# A minibinder for a Paraburkholderia antitoxin domain

A tryptophan, with leucines and an isoleucine for company, marks this site on an antitoxin Xre/MbcA/ParS toxin-binding domain-containing protein from Paraburkholderia. Nothing here is measured: every structure and every outcome is a computed prediction.

Target: MKRSTTRLQRPTHRIRRTSCAPDLPAYEHNADDLVANRFLALGPIEQALQIRSGFDAPVLEDIASKVLHIPLRELLASLRMSRNAITRKIRLGVRLTTSESDRVARIFLIYGQAGEVLDDAELAATWLLRPNIELRGERPLNMMDTQPGFDRVRDLLLRIERGVGL

Starting binder: MTKEEAIEIVKEEKKEVIRKFKENPDSKSDEELLEMIAEMFVERYKELGGNEFLYKLALINFAALASFFGLVDYEEAKELFKERIS

The binder has 86 residues, so any position numbered above 100 belongs to the target. All edits are in the binder. Each mutant is compared with the parent sequence, meaning the best design up to that point.

## The hydrophobic patch and helix 1

What does F69A do in helix 3?

Result: A large predicted loss. The binder's Phe69 rests against target Leu118 and makes a backbone hydrogen bond to Arg130. Alanine only grazes Trp127, Arg130 and Asn132, and the neighboring Phe68 loses touch with Leu156. A methyl group is probably too small to cover this nonpolar surface.

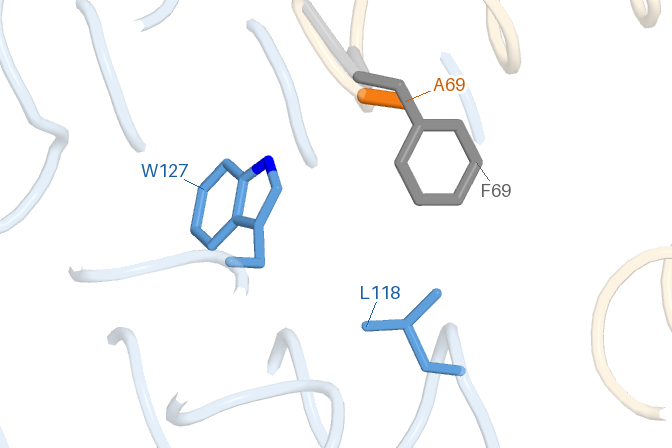
F69A near target Leu118 and Trp127, with the old side chain in gray, the new one in orange and target residues in blue. Dashes in these pictures mark polar contacts in a single prediction; some don't hold up in repeat predictions, and the text doesn't count them.

How does K14R fare in helix 1?

Result: It outperforms the parent sequence in silico and is carried forward. Lys14 hydrogen-bonds to the target's Ile160 backbone and lies against Val164 and Leu166. Arginine keeps the hydrogen bond but shifts its packing to Ile160. Its broad, flat guanidinium group may fit this spot better than lysine's amine.

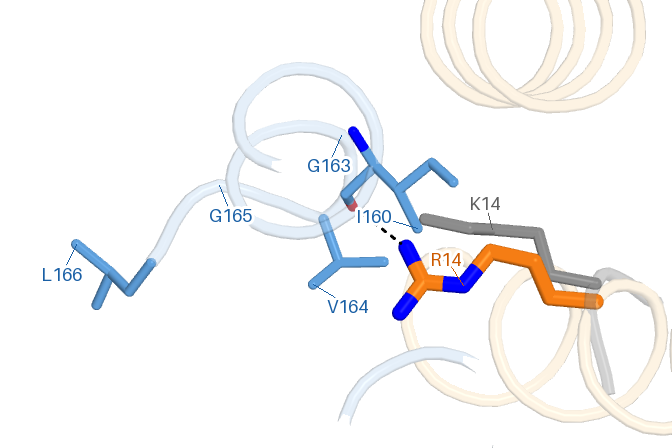
K14R beside target Ile160, Val164 and Leu166.

What follows from E16K, a charge reversal in the same helix?

Result: The prediction is essentially unchanged, and the edit is not kept. Neither glutamate nor lysine makes lasting contact with the target, which likely explains why the charge matters so little.

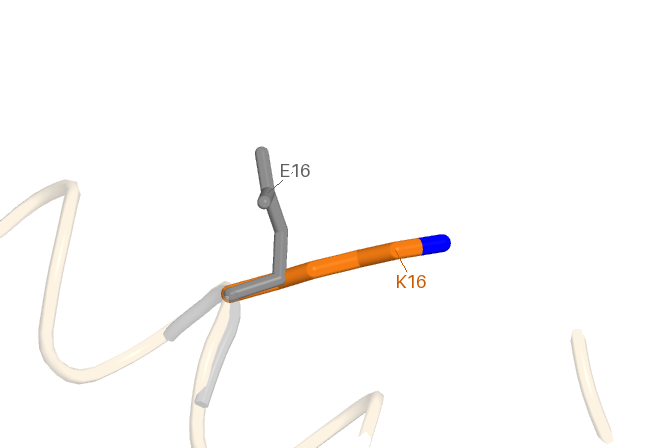
E16K, with no target residue near enough to be drawn.

## Helix 3, the loop beyond it and their neighbors

What is the effect of D73N in the loop after helix 3?

Result: The mutant is computed to be on a par with the parent sequence, which stays. The binder's Asp73 sits close to target Glu134, another negative charge. Neutral asparagine removes that pairing but only brushes Ile133 and Glu134, so the repulsion seems to cost little.

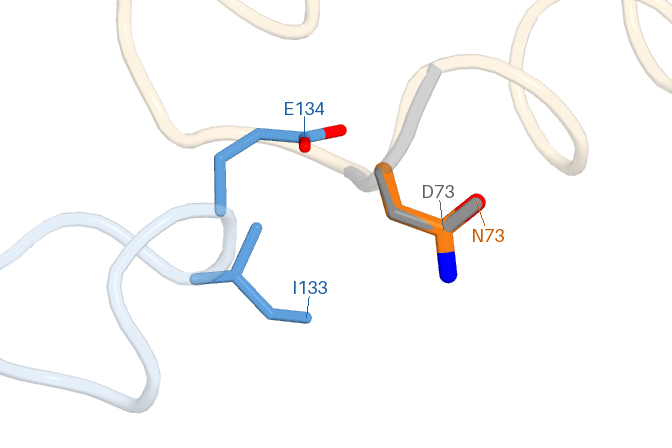
D73N next to target Ile133 and Glu134.

How do I18G + I60R + D73E behave together?

Result: The modelled interface improves, and all three edits enter the parent sequence. In helix 1, Gly18 gives up isoleucine's packing on target Leu118 and just reaches Leu123. In helix 3, Arg60 skims Arg162 and Gly163, where isoleucine lay against Gly163. The longer Glu73 settles against Ile133.

Elsewhere, the binder's Arg14 gains packing and a backbone hydrogen bond at Val117, and Val10 replaces Lys11 against Val164, while Asn61 lets go of Gly163. Helix 1 may have reseated, but no single edit can be credited.

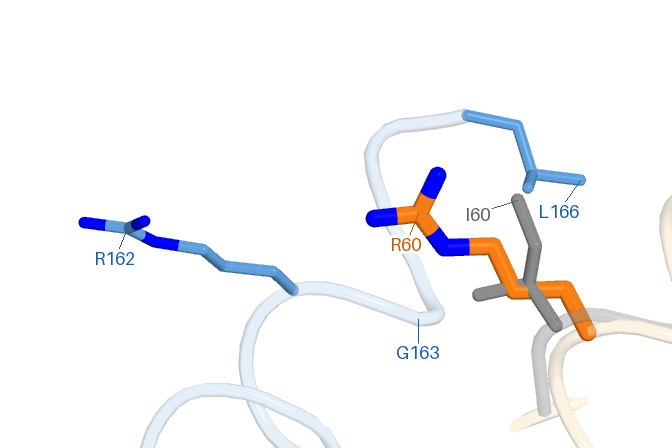
I60R near target Arg162, Gly163 and Leu166.

What happens with R14K + S67L + G70V?

Result: This mutant is computed to be strongly unfavorable, and no reliable binding mode emerges. In the parent sequence, Arg14 hydrogen-bonds to the target backbone at Val117 and Ile160. Ser67 in helix 3 touches Glu134 and hydrogen-bonds to Arg159, and the loop's Gly70 pairs backbone to backbone with Ile133. Leucine lacks serine's hydroxyl, and valine may strain a turn suited to glycine. Lysine at 14 is compatible with the starting complex, so the other edits are likelier culprits.

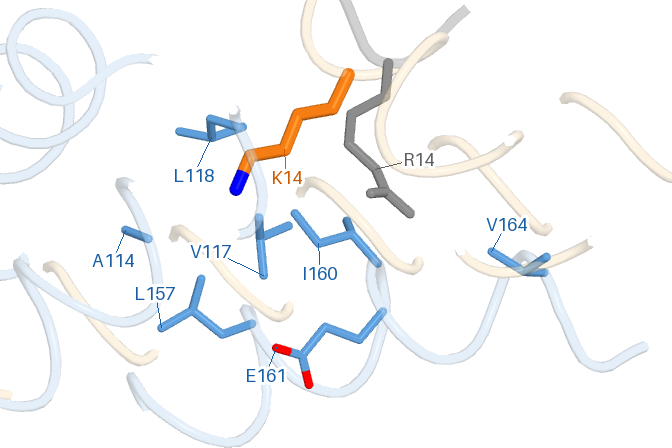
R14K laid onto the earlier design's pose, among target residues including Val117, Leu118, Ile160 and Val164.

What does F69M do at the end of helix 3?

Result: It underperforms in silico. Phe69 now leans on target Leu123, and methionine trades this for a backbone hydrogen bond to Arg130. The binder's Phe21 also leaves Trp127, and new contacts from Lys11, Lys15 and Asn61 do not compensate. A slender, flexible chain may fill the space less well than a ring.

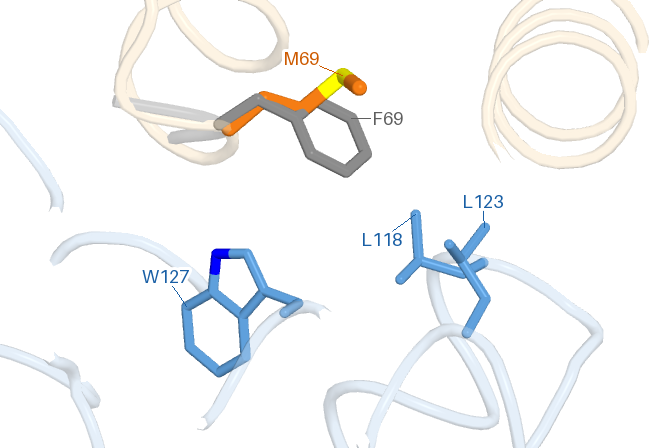
F69M with target Leu118, Leu123 and Trp127.

## Around the target's Arg130

What comes of S27V + L33Q, in helix 2 and the loop before it?

Result: The modelled interface deteriorates. Both original residues merely graze Arg130; Gln33 still does, while Val27 has no stable contact. The clearer changes are indirect: the binder's Asn24 and Asp26 lose their backbone hydrogen bonds to Arg130, and Phe21 loses Trp127. One or both edits may disturb the loop that holds this arginine.

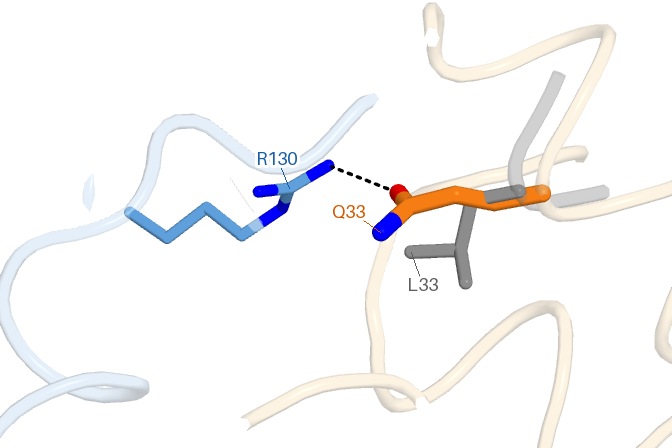
L33Q beside target Arg130.

And L33A + L71N, in helix 2 and the loop after helix 3?

Result: The predicted loss is large. Ala33 no longer reaches the target, while Asn71 packs against Ile133 and hydrogen-bonds to its backbone, a closer engagement than leucine's light touch. Farther away, the binder's Arg14 loses Val117. The local contacts hardly explain so large a drop. The leucines may support the binder's own fold, in which case a new hydrogen bond would be poor compensation.

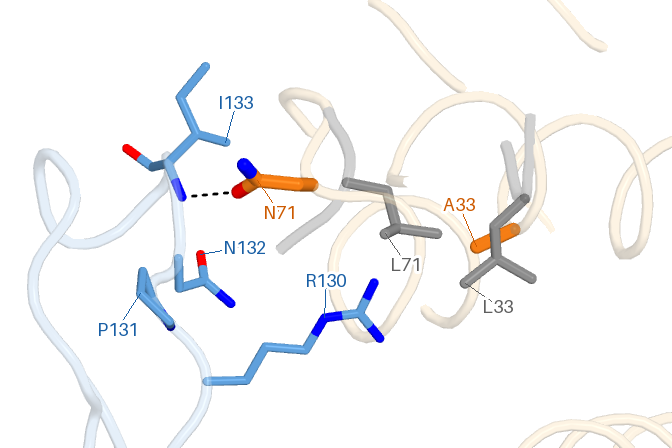
L71N + L33A near the target stretch from Arg130 to Ile133.

## The faces of helices 1 and 3

Where does V10I + S27A + K56Y leave the design?

Result: About level in silico, so the parent sequence stands. Ile10 in helix 1 touches target Val164 more lightly than valine does, Ala27 loses a faint contact with Arg130, and position 56 in helix 3 stays clear of the target. The binder's Lys15 gains a salt bridge to Asp119 as Arg14 loses Val117 and Phe21 loses Trp127, and these shifts may cancel.

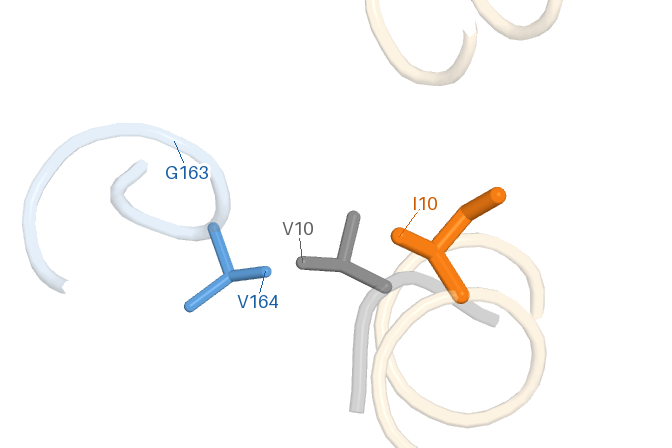
V10I next to target Gly163 and Val164.

What about V10I + F21A + G70M?

Result: The mutant underperforms severely in silico, with no trustworthy placement on the target. Alanine removes the helix 1 ring that lies across Leu123, Trp127 and Arg130. Methionine adds bulk where Gly70 meets the Ile133 backbone. Since V10I is tolerated in the previous mutant, suspicion falls on the other two edits, whose effects cannot be separated.

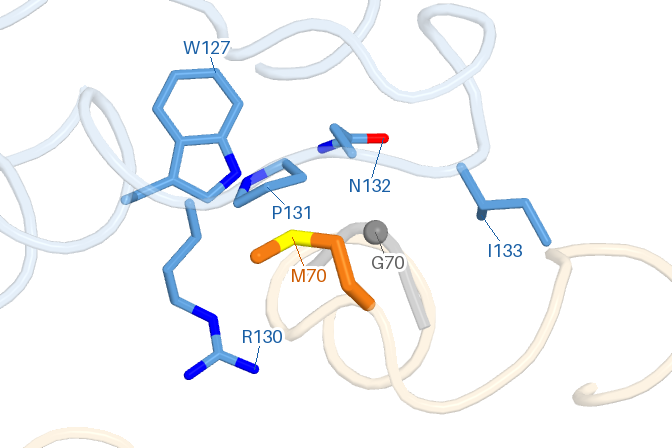
G70M near target Trp127 and residues Arg130 to Ile133.

How does the site respond to F68W in helix 3?

Result: The edit is computed to be highly unfavorable. The binder's Phe68 nestles among Leu118, Trp127, Leu156, Leu157 and Ile160, with backbone hydrogen bonds to Trp127 and Asn132. Tryptophan keeps all of these and adds Leu123, yet helix 1 loses packing on Val117 and Trp127. The larger ring may wedge the surrounding surfaces out of position. Touching more residues does not guarantee a better fit.

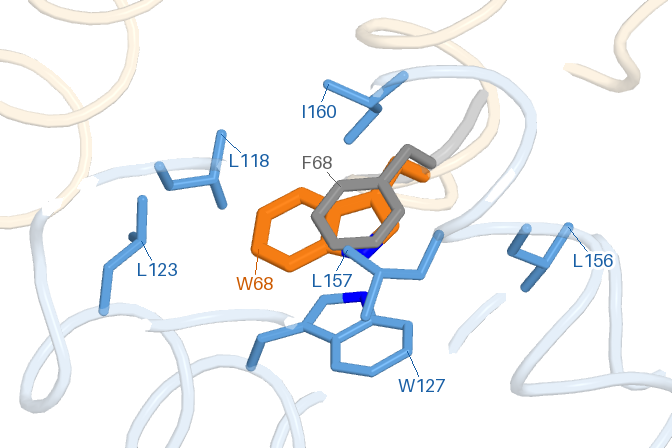
F68W among target Leu118, Leu123, Trp127, Leu156, Leu157 and Ile160.

What do V17I + R60N change?

Result: There is no clear predicted gain or loss, and neither edit is kept. Position 17 in helix 1 stays off the target. Asn60 brushes Gly163 and Leu166, much as arginine brushes Arg162 and Gly163. Although the binder's Ser67 loses its hydrogen bond to Arg159, Asn61 gains one to Gly163. Arginine appears dispensable at this edge.

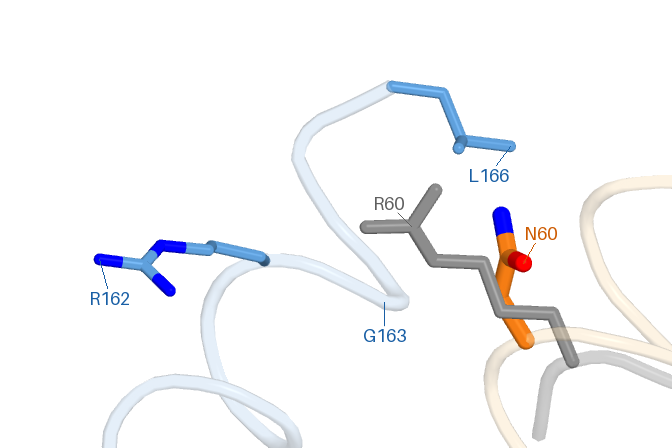
R60N near target Arg162, Gly163 and Leu166.

How does F69L + V72I compare?

Result: It roughly matches the parent sequence in silico and is not adopted. Leu69 makes only light contact with target Leu123, Trp127 and Asn132, in place of phenylalanine's packing on Leu123. In the loop, Ile72 skims Ile133 and Glu134 just as valine does. Compact, branched leucine may supply bulk that alanine and methionine do not, although V72I could be contributing.

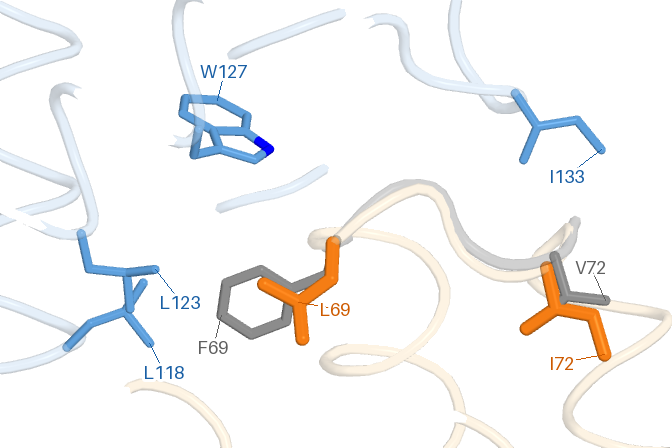
F69L + V72I with target Leu118, Leu123, Trp127 and Ile133.

## The rim and center of the site

What is the outcome of Y74D in helix 4?

Result: A predicted loss. Aspartate preserves the backbone hydrogen bond to target Glu134 but loses tyrosine's packing on Arg159. The binder's Asn24 and Asp26 also release Arg130, and Phe21 leaves Trp127. An opposite charge is apparently no substitute for a ring lying against Arg159, perhaps partly because acidic Glu134 is close by.

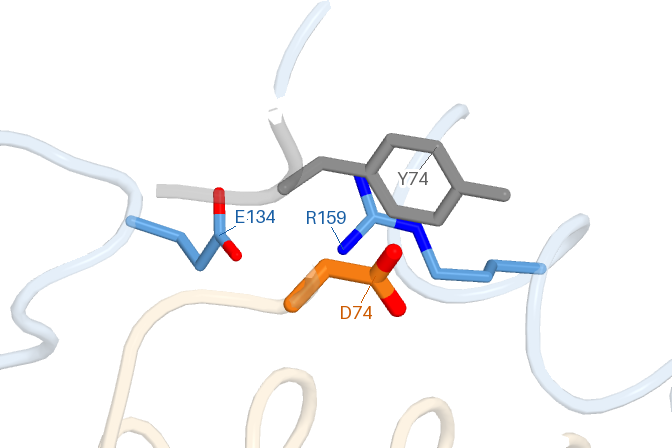
Y74D with target Glu134 and Arg159.

What do L71K + E73Y do to the adjoining loop?

Result: The modelled interface deteriorates sharply, leaving no dependable pose. In the parent sequence, Leu71 lightly touches target Arg130 and Ile133, and Glu73 rests on Ile133. Lysine would bring a positive charge near Arg130, and tyrosine might crowd the target's loop. Both mutants that make position 71 polar fare badly, though each carries another edit.

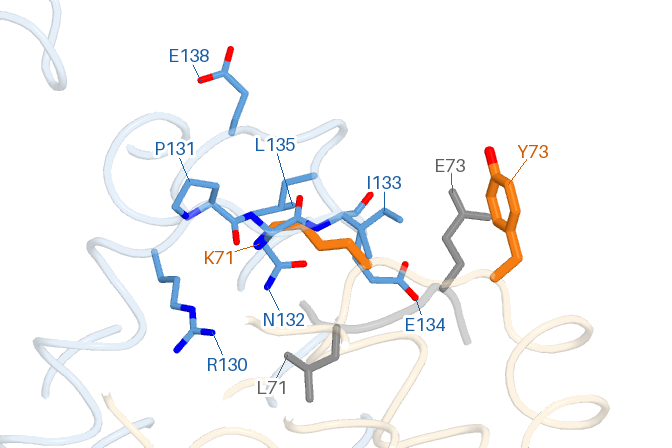
E73Y + L71K laid onto the earlier design's pose, near target Arg130, Ile133 and Glu134.

How does V10L + N24Y + F68D turn out?

Result: Another large predicted loss, with no credible complex. The edits alter Val10 against target Val164, Asn24 at its backbone bond to Arg130, and Phe68 in the hydrophobic pocket. Putting a charged aspartate among leucines and Trp127 is the most plausible cause, though the other edits may add to it.

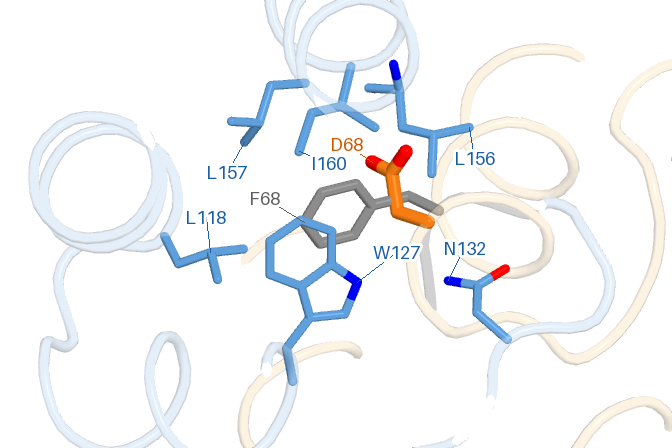
F68D laid onto the earlier design's pose, among target residues including Leu118, Trp127, Leu156 and Ile160.

What does I7Y + E31D do in helices 1 and 2?

Result: The pair is computed to be favorable and is carried forward. Ile7 scarcely reaches target Val164, whereas tyrosine packs against both Val164 and Gly165. Position 31 stays off the target. The binder's Lys15 gains a salt bridge to Asp119, and Arg60 packs on Gly163 and hydrogen-bonds to its backbone, while Gly70 loses its bond to Ile133. The ring's wider reach is a plausible explanation, but it is not tested alone.

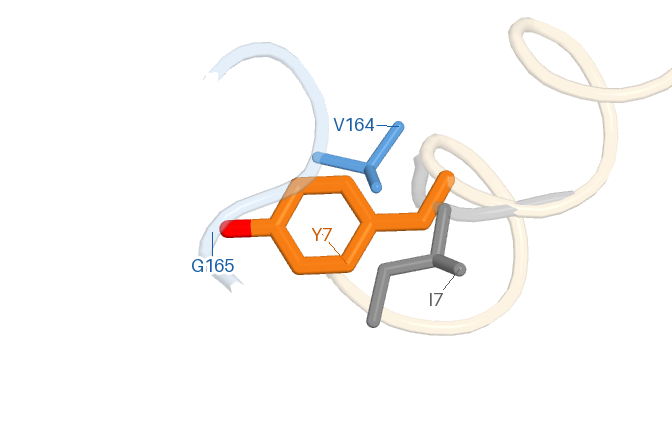
I7Y against target Val164 and Gly165.

## What the target asks of a binder

That last mutant is the best design overall. It carries I7Y + K14R + I18G + E31D + I60R + D73E, has a confidently modelled interface and far outperforms the starting binder in silico.

Final binder: MTKEEAYEIVKEERKEVGRKFKENPDSKSDDELLEMIAEMFVERYKELGGNEFLYKLALRNFAALASFFGLVEYEEAKELFKERIS

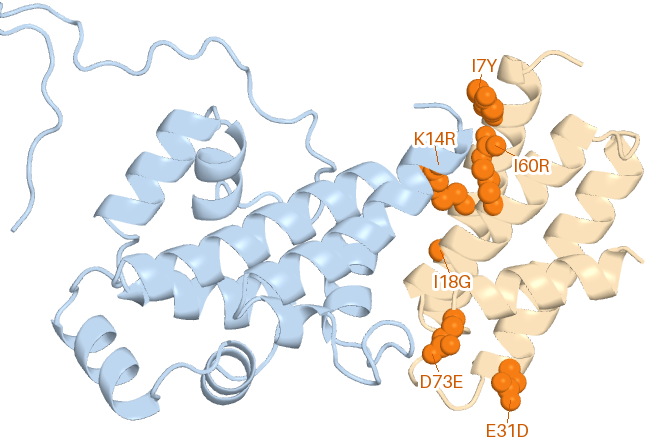
The final complex, with the target in pale blue, the binder in pale orange and side chains that differ from the start as orange spheres.

The predictions favor a close-fitting hydrophobic center. The binder's Phe68 fills the pocket around target Trp127, with Ala64 and Leu65 against Ile160 and Phe21 across Leu123, Trp127 and Arg130. Position 69 calls for compact nonpolar bulk, either phenylalanine or possibly leucine.

At the rim, they favor arginine at 14 for the target's Ile160 backbone and tyrosine at 74 against Arg159. Tyrosine at 7 over Val164 and Gly165 also looks useful. The final model holds Arg130 with the binder's Asn24, Asp26 and Asp30, and meets acidic Asp119, Asp120 and Glu122 with Lys15 and Lys22. Binder positions 16, 17, 56 and 60 appear tolerant.

The predictions argue against tryptophan at 68, alanine or methionine at 69, and aspartate at 74. On the less certain evidence of combined edits, they also discourage a charge at 68, trimming Phe21, enlarging Gly70, and replacing Leu33 or Leu71 with small or polar residues.